The target is prefoldin subunit alpha from Heimdallarchaeum.

Target sequence: MASNKPQIGQEELSKLLYSAQQLEQQAGQYQKQLEVFQSYLADMNNAEKAMKELKNISDEKNILVPIGAGNFIHASVKKTEKVISSLGAGVHAEILIDQALANIEKRKTDVNNQISQVQASYNQVIERLKEIDSFVRMIQQG

Starting binder sequence: MTKEEILEALERIDREVTDENVDEQLAKLRSLVFSNVFEIAGGFSPNIVADMLFQTDVFLEDKDPSIKAKIIRALIRELSSLILSQ

Structure prediction before any mutation:
């Protein structure tokens, strides 16, 4: 009786299933990376909003600063044109708010480019997994 | 990757980086870090790890290769210290 489904050896099947396992792990890592990048964008958006609010202070603004365990202290923020910004590699500098905002915009662009690249890579892995799954199901039909 | 494997990979990049291959080594470093963000962060927020890397990219813009290499080594030390503090 002739078989009309694909045939492969046990070694080739084992290599294919191992490859699928590696791809699933890779897909999971891409999803985790996307989650981190999206959370980081939210942090940058919050920092951007806060800096724009700092520019709009006319004299000073009273705020509450959390110190932990549900406790706060009163503080006042005076009008300022500069912030202390981390420039990377442990370096900090006092820079103009407009420069800090420009730096955030560049980082947002970089993060968005990374998101696009990871999303595309994730989609390719998912398509390859679908191909492997379809092939394995075909072989296992009895 | 385990924390030990990540530390070894960081050390390898530190040893191999030169003025001539700095951009290639930065790409390797980015790939290593982004693939292992949670392992590197441990009990800290993974945003700290992302911040270390993305802030450095702005700082590296238009820098001389020898300065880029020094910054990459400094970033590696920062990442290694974070891992070892856990």
């Amino acid at each position: 009786m002739a078989s009309n489904k694909p045939q492969i050896g046990q070694e080739e099947l084992s290599k294919l299933l191992y490859s699928a396992q590696q791809l699933e792990q890779q897909a999971g890592q891409y999803q985790k990376q996307l989650e981190v990048f999206q959370s980081y964008l939210a942090d940058m958006n919050n920092a951007e909003k806060a800096m724009k609010e700092l520019k709009n202070i006319s004299d000073e603004k009273n705020i509450l600063v959390p110190i932990g365990a549900g406790n706060f202290i009163h503080a006042s923020v005076k009008k300022t044109e500069k912030v202390i910004s981390s420039l990377g590699a442990g370096v900090h500098a006092e820079i103009l708010i407009d420069q800090a905002l420009a730096n955030i915009e560049k980082r947002k662009t970089d993060v968005n480019n990374q998101i696009s690249q990871v999303q595309a890579s994730y989609n390719q892995v998912i398509e390859r997994l679908k191909e492997i799954d379809s092939f394995v199901r075909m072989i296992q039909q009895g | 990757m385990t924390k030990e494997e990540i530390l070894e990979a960081l050390e390898r990049i530190d040893r191999e980086v030169t003025d001539e291959n700095v951009d290639e080594q930065l790409a390797k470093l980015r790939s290593l870090v982004f693939s292992n963000v949670f392992e590197i962060a441990g009990g800290f927020s993974p945003n700290i790890v992302a911040d270390m890397l993305f802030q450095t990219d702005v700082f590296l813009e238009d820098k001389d290769p020898s300065i880029k290499a020094k910054i990459i080594r400094a970033l590696i030390r920062e990442l290694s210290s974070l891992i070892l503090s856990q």

All structures and binding effects here are computed estimates that experiments would have to confirm.

Q: The binder's Gln55, on helix 3, hydrogen-bonds to target Ser86 and rests against Arg107. What does Gln55 to Tyr do?

A: It is predicted to destabilize the complex, so the starting sequence remains the working design. No reliable binding pose emerges; the ring may be too bulky beside the target's strand.

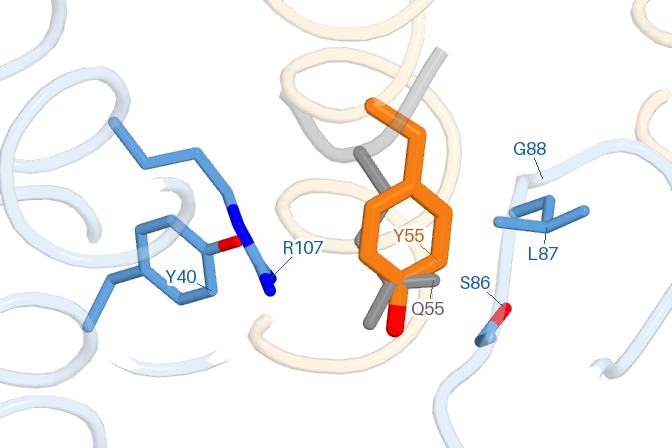
Gln55 to Tyr near target Ser86 and Arg107, with the old side chain gray, the new one orange and target residues blue. Here and below, any dashes link polar atoms that lie close in one sampled model; only those that persist from model to model count as bonds in the text.

Q: The binder's Asn47 hydrogen-bonds to target Ser39 and Asp43, while Asp51 hydrogen-bonds to Tyr40 and forms a salt bridge with Arg107. What follows from Asn47 to Asp with Asp51 to Glu?

A: Predicted affinity falls, and the pair is dropped. The binder's placement becomes uncertain. Asp47 might repel Asp43, or the longer Glu51 might fit its partners poorly.

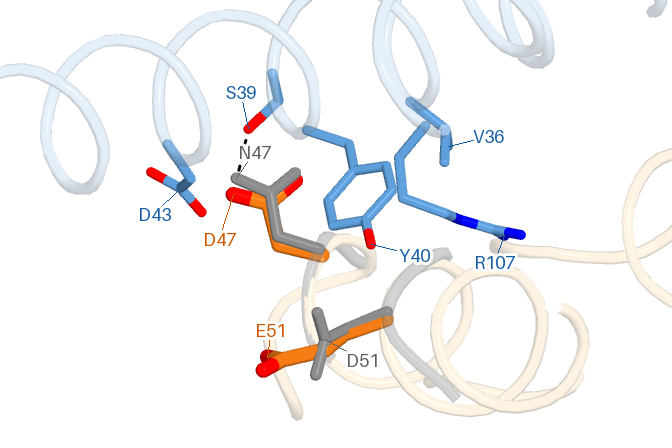
Asn47 to Asp and Asp51 to Glu, with target Ser39, Tyr40, Asp43 and Arg107.

Q: The binder's Glu61 forms a salt bridge with target Lys106. How does Glu61 to Arg fare?

A: It is predicted to be harmless, but without a gain it is not kept. Arg61 pairs with target Asp110 instead, so one salt bridge may simply replace another.

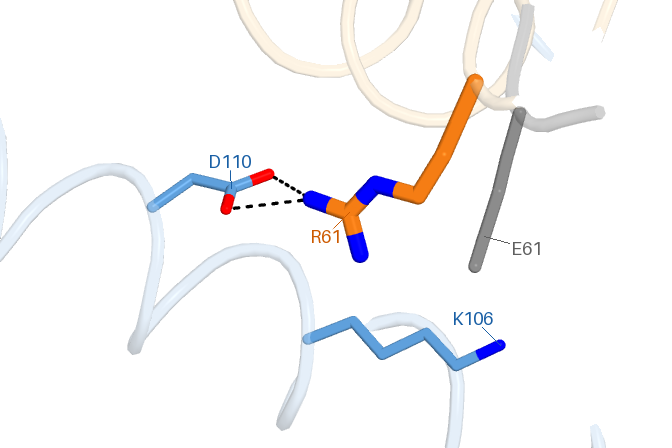
Glu61 to Arg, with target Lys106 and Asp110.

Q: On helix 2, the binder's Phe38 lies against target Lys32 and Val36. What if Phe38 to Leu accompanies Glu61 to Gln, at the position paired with Lys106?

A: Predicted affinity holds steady, and the working design stands. Leu38 retains only Lys32, and Gln61 just grazes Lys106. Neither the ring nor the salt bridge seems essential.

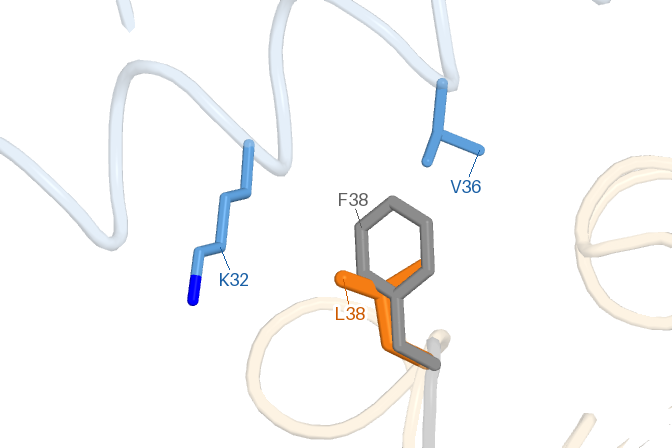
Phe38 to Leu, with target Lys32 and Val36.

Q: The binder's Phe54 nestles among target Phe37, Tyr40, Arg107, Asp110, Val111 and Gln114. What is the effect of Phe54 to His?

A: This substitution is predicted to be very harmful and is rejected. No dependable pose is found. A smaller, more polar ring probably suits the pocket's hydrophobic surfaces poorly.

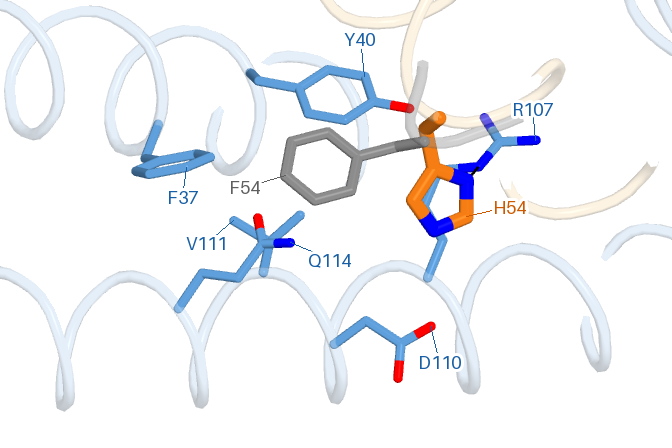
Phe54 to His amid target Phe37, Tyr40, Arg107, Asp110, Val111 and Gln114.

Q: The binder's Ala50 touches target Tyr40, and Gln55 contacts Ser86 and Arg107. What comes of Ala50 to Leu with Gln55 to Ser?

A: Together they are predicted to stabilize the complex, and both enter the working design. Leu50 reaches target Val36 and Phe37 as well as Tyr40. Ser55 stays against Ser86 and hydrogen-bonds to the Gly88 backbone. Better hydrophobic filling or an easier fit at the strand could outweigh a few contacts lost elsewhere, but neither substitution can be credited alone.

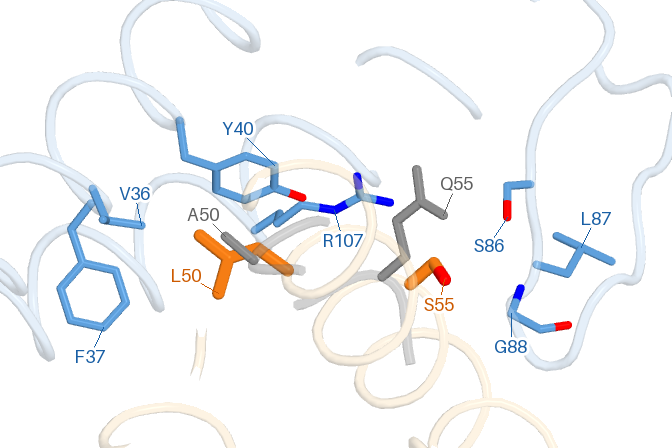
Ala50 to Leu and Gln55 to Ser, with target Val36, Phe37, Tyr40, Ser86 and Gly88.

Q: The binder's Ser55 touches target Ser86 and bonds to the Gly88 backbone. Glu78, on helix 4, touches Ala89 and bonds to the Gly90 backbone. What about Ser55 to Ala with Glu78 to His?

A: Predicted affinity is about the same, so neither is adopted. Both hydrogen bonds disappear, though Ala55 still meets Ser86 and His78 lies against Ala89 and Gly90. Small size may matter more than a hydroxyl at position 55.

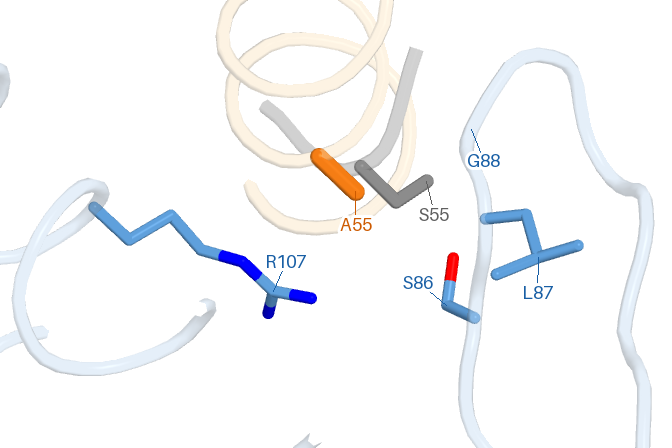
Ser55 to Ala, with target Ser86, Leu87, Gly88 and Arg107.

Q: In the working design, the binder's Phe59 only brushes target Leu87. What does Phe59 to Gly change?

A: The trial is predicted to be neutral, and Phe59 stays. Gly59 has no lasting target contact, suggesting that the ring contributes little.

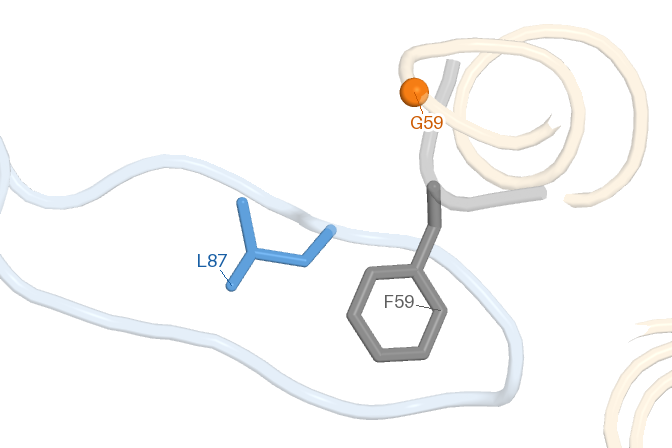
Phe59 to Gly beside target Leu87.

Q: The binder's Asp57 sits close to target Asp110. What happens with Asp57 to Lys?

A: Predicted affinity rises sharply, and Lys57 joins the working design. It makes only slight contact with Asp110, so relief of repulsion between two negative charges is a likelier cause than a new salt bridge. Elsewhere, binder Ser35 bonds to target Gln33, Val58 reaches Lys106, and Phe54 trades Arg107 for Gln114.

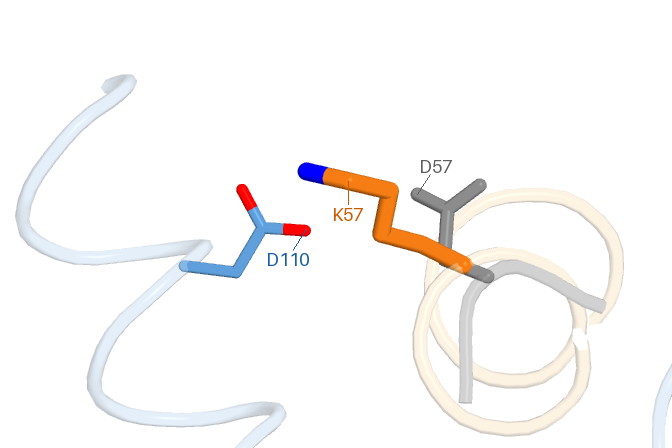
Asp57 to Lys beside target Asp110.

Q: The binder's Phe59 now rests on target Leu87. How does Phe59 to Ala compare?

A: It is predicted to leave stability much as it is and is not retained. Ala59 scarcely reaches Leu87. As with glycine, this contact appears dispensable.

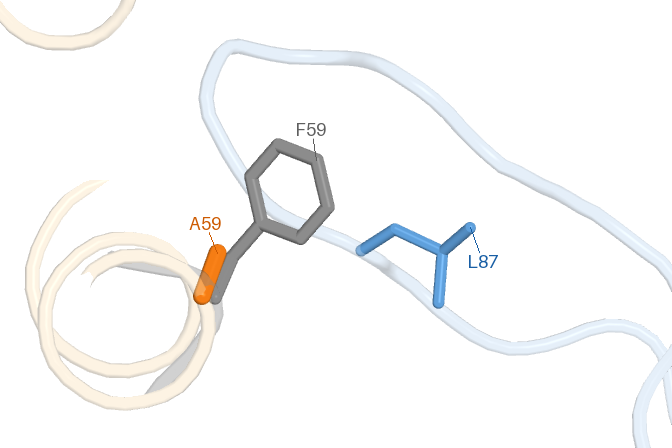
Phe59 to Ala beside target Leu87.

Q: The binder's Pro46, on helix 3, skims target Val36. What does Pro46 to Gln bring?

A: There is no real change in predicted affinity, so Pro46 remains. Gln46 touches Val36 just as lightly, probably because this position is peripheral.

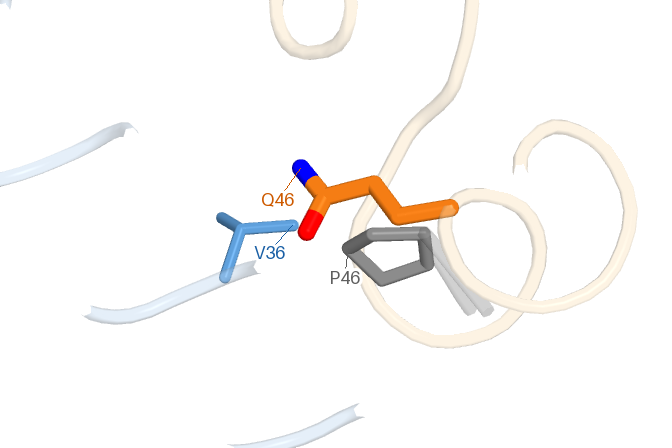
Pro46 to Gln beside target Val36.

Q: The binder's Leu50 covers target Val36, Phe37 and Tyr40. What is the result of Leu50 to Ile?

A: The swap is predicted to be harmless, and the working design keeps leucine. Ile50 meets the same residues, so the patch seems to accept either hydrophobic shape.

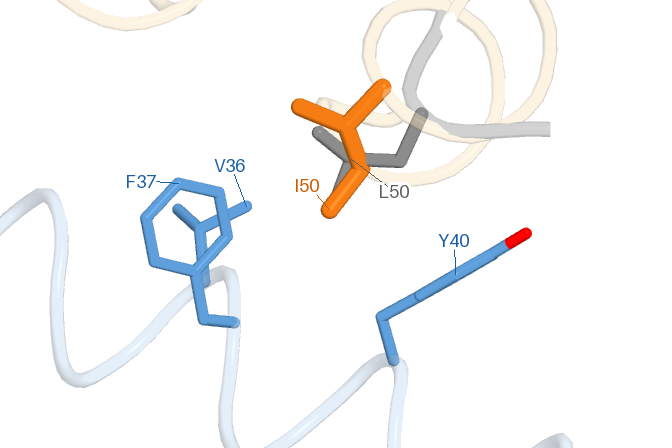
Leu50 to Ile, with target Val36, Phe37 and Tyr40.

Q: The binder's Glu78 lies against target Ala89 and Gly90 in a loop. How does Glu78 to Lys turn out?

A: It is predicted to be helpful and is carried forward. Lys78 touches only Ala89, while binder Ser55 regains contact with Ser86 and Ser35 loses its bond to Gln33. These contacts do not readily explain the gain.

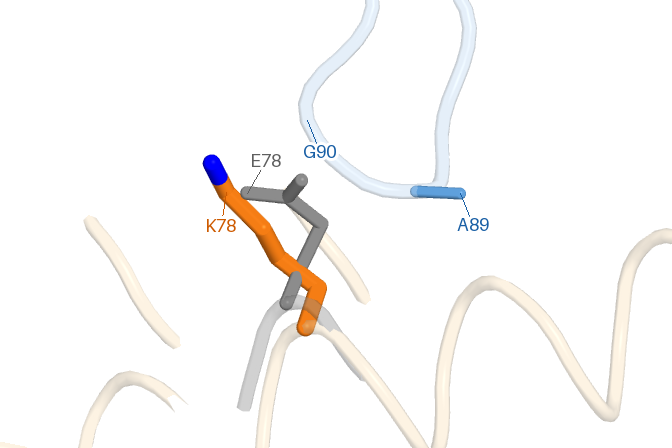
Glu78 to Lys, with target Ala89 and Gly90.

Q: The binder's Asn47 touches target Tyr40 and hydrogen-bonds to Asp43. Where does Asn47 to Leu lead?

A: Predicted affinity stays level, and Asn47 is kept. Leu47 leans on Ser39, Tyr40 and Asp43, so packing may make up for the missing hydrogen bond.

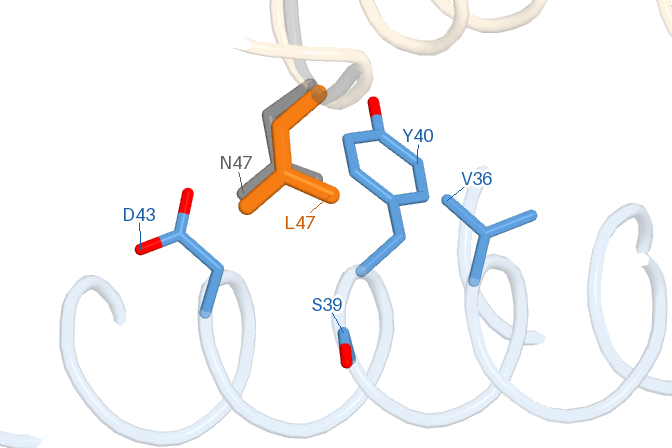
Asn47 to Leu, with target Ser39, Tyr40 and Asp43.

Q: The binder's Phe34, on helix 2, contacts target Phe37 and Gln114 and makes a backbone hydrogen bond to Gln33. What does Phe34 to Ala do?

A: It is predicted to destabilize the complex and is set aside. The hydrogen bond survives but both ring contacts vanish, which likely accounts for the loss.

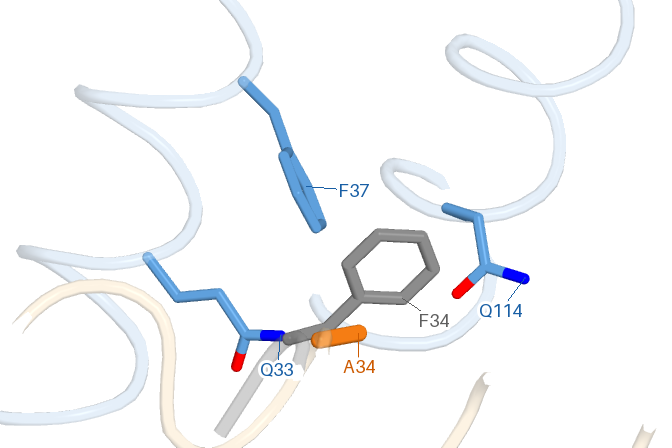
Phe34 to Ala, with target Gln33, Phe37 and Gln114.

Q: The binder's Arg30 forms a salt bridge with target Asp110, and Ser35 lightly touches Gln33. What follows from Arg30 to His with Ser35 to Tyr?

A: Predicted affinity falls steeply, so both are discarded. His30 bonds to Gln114 instead of Asp110, and Tyr35 presses against Gln33. Binder Leu50 loses target Val36, and Phe54 loses Tyr40. The broken salt bridge, the added bulk or both may be responsible.

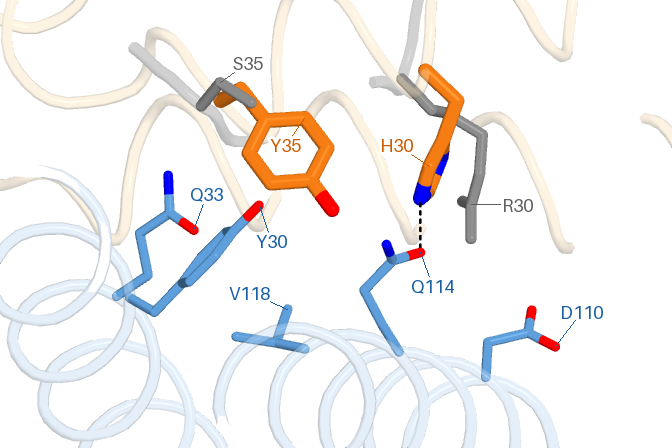
Arg30 to His and Ser35 to Tyr, with target Gln33, Asp110, Gln114 and Val118.

The best design combines Ala50 to Leu, Gln55 to Ser, Asp57 to Lys and Glu78 to Lys, and is predicted to bind far better than the start.

Final binder sequence: MTKEEILEALERIDREVTDENVDEQLAKLRSLVFSNVFEIAGGFSPNIVLDMLFSTKVFLEDKDPSIKAKIIRALIRKLSSLILSQ

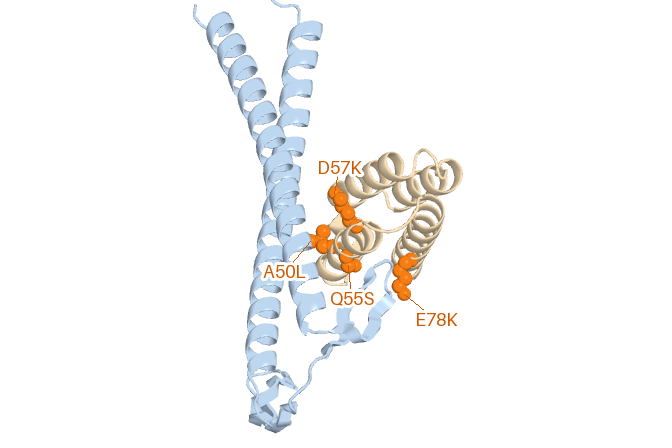
The final complex, with the target pale blue, the binder pale orange and side chains that differ from the start as orange spheres.

The predictions favor a hydrophobic center: binder Phe54 and Phe34 around target Phe37, with leucine or isoleucine at position 50 over Val36, Phe37 and Tyr40. Near target Asp110 they favor lysine at binder position 57 and probably Arg30, while Asp51 remains paired with target Arg107. A small side chain appears to suit position 55 beside the target's strand, and lysine suits position 78 for unclear reasons. Binder positions 38, 46, 59 and 61 tolerate the changes tried, and 47 accepts leucine.

The predictions argue against histidine at binder position 54, alanine at 34, tyrosine at 55 and aspartate at 57. They also disfavor Asp47 with Glu51 and His30 with Tyr35, though these are tested only as pairs.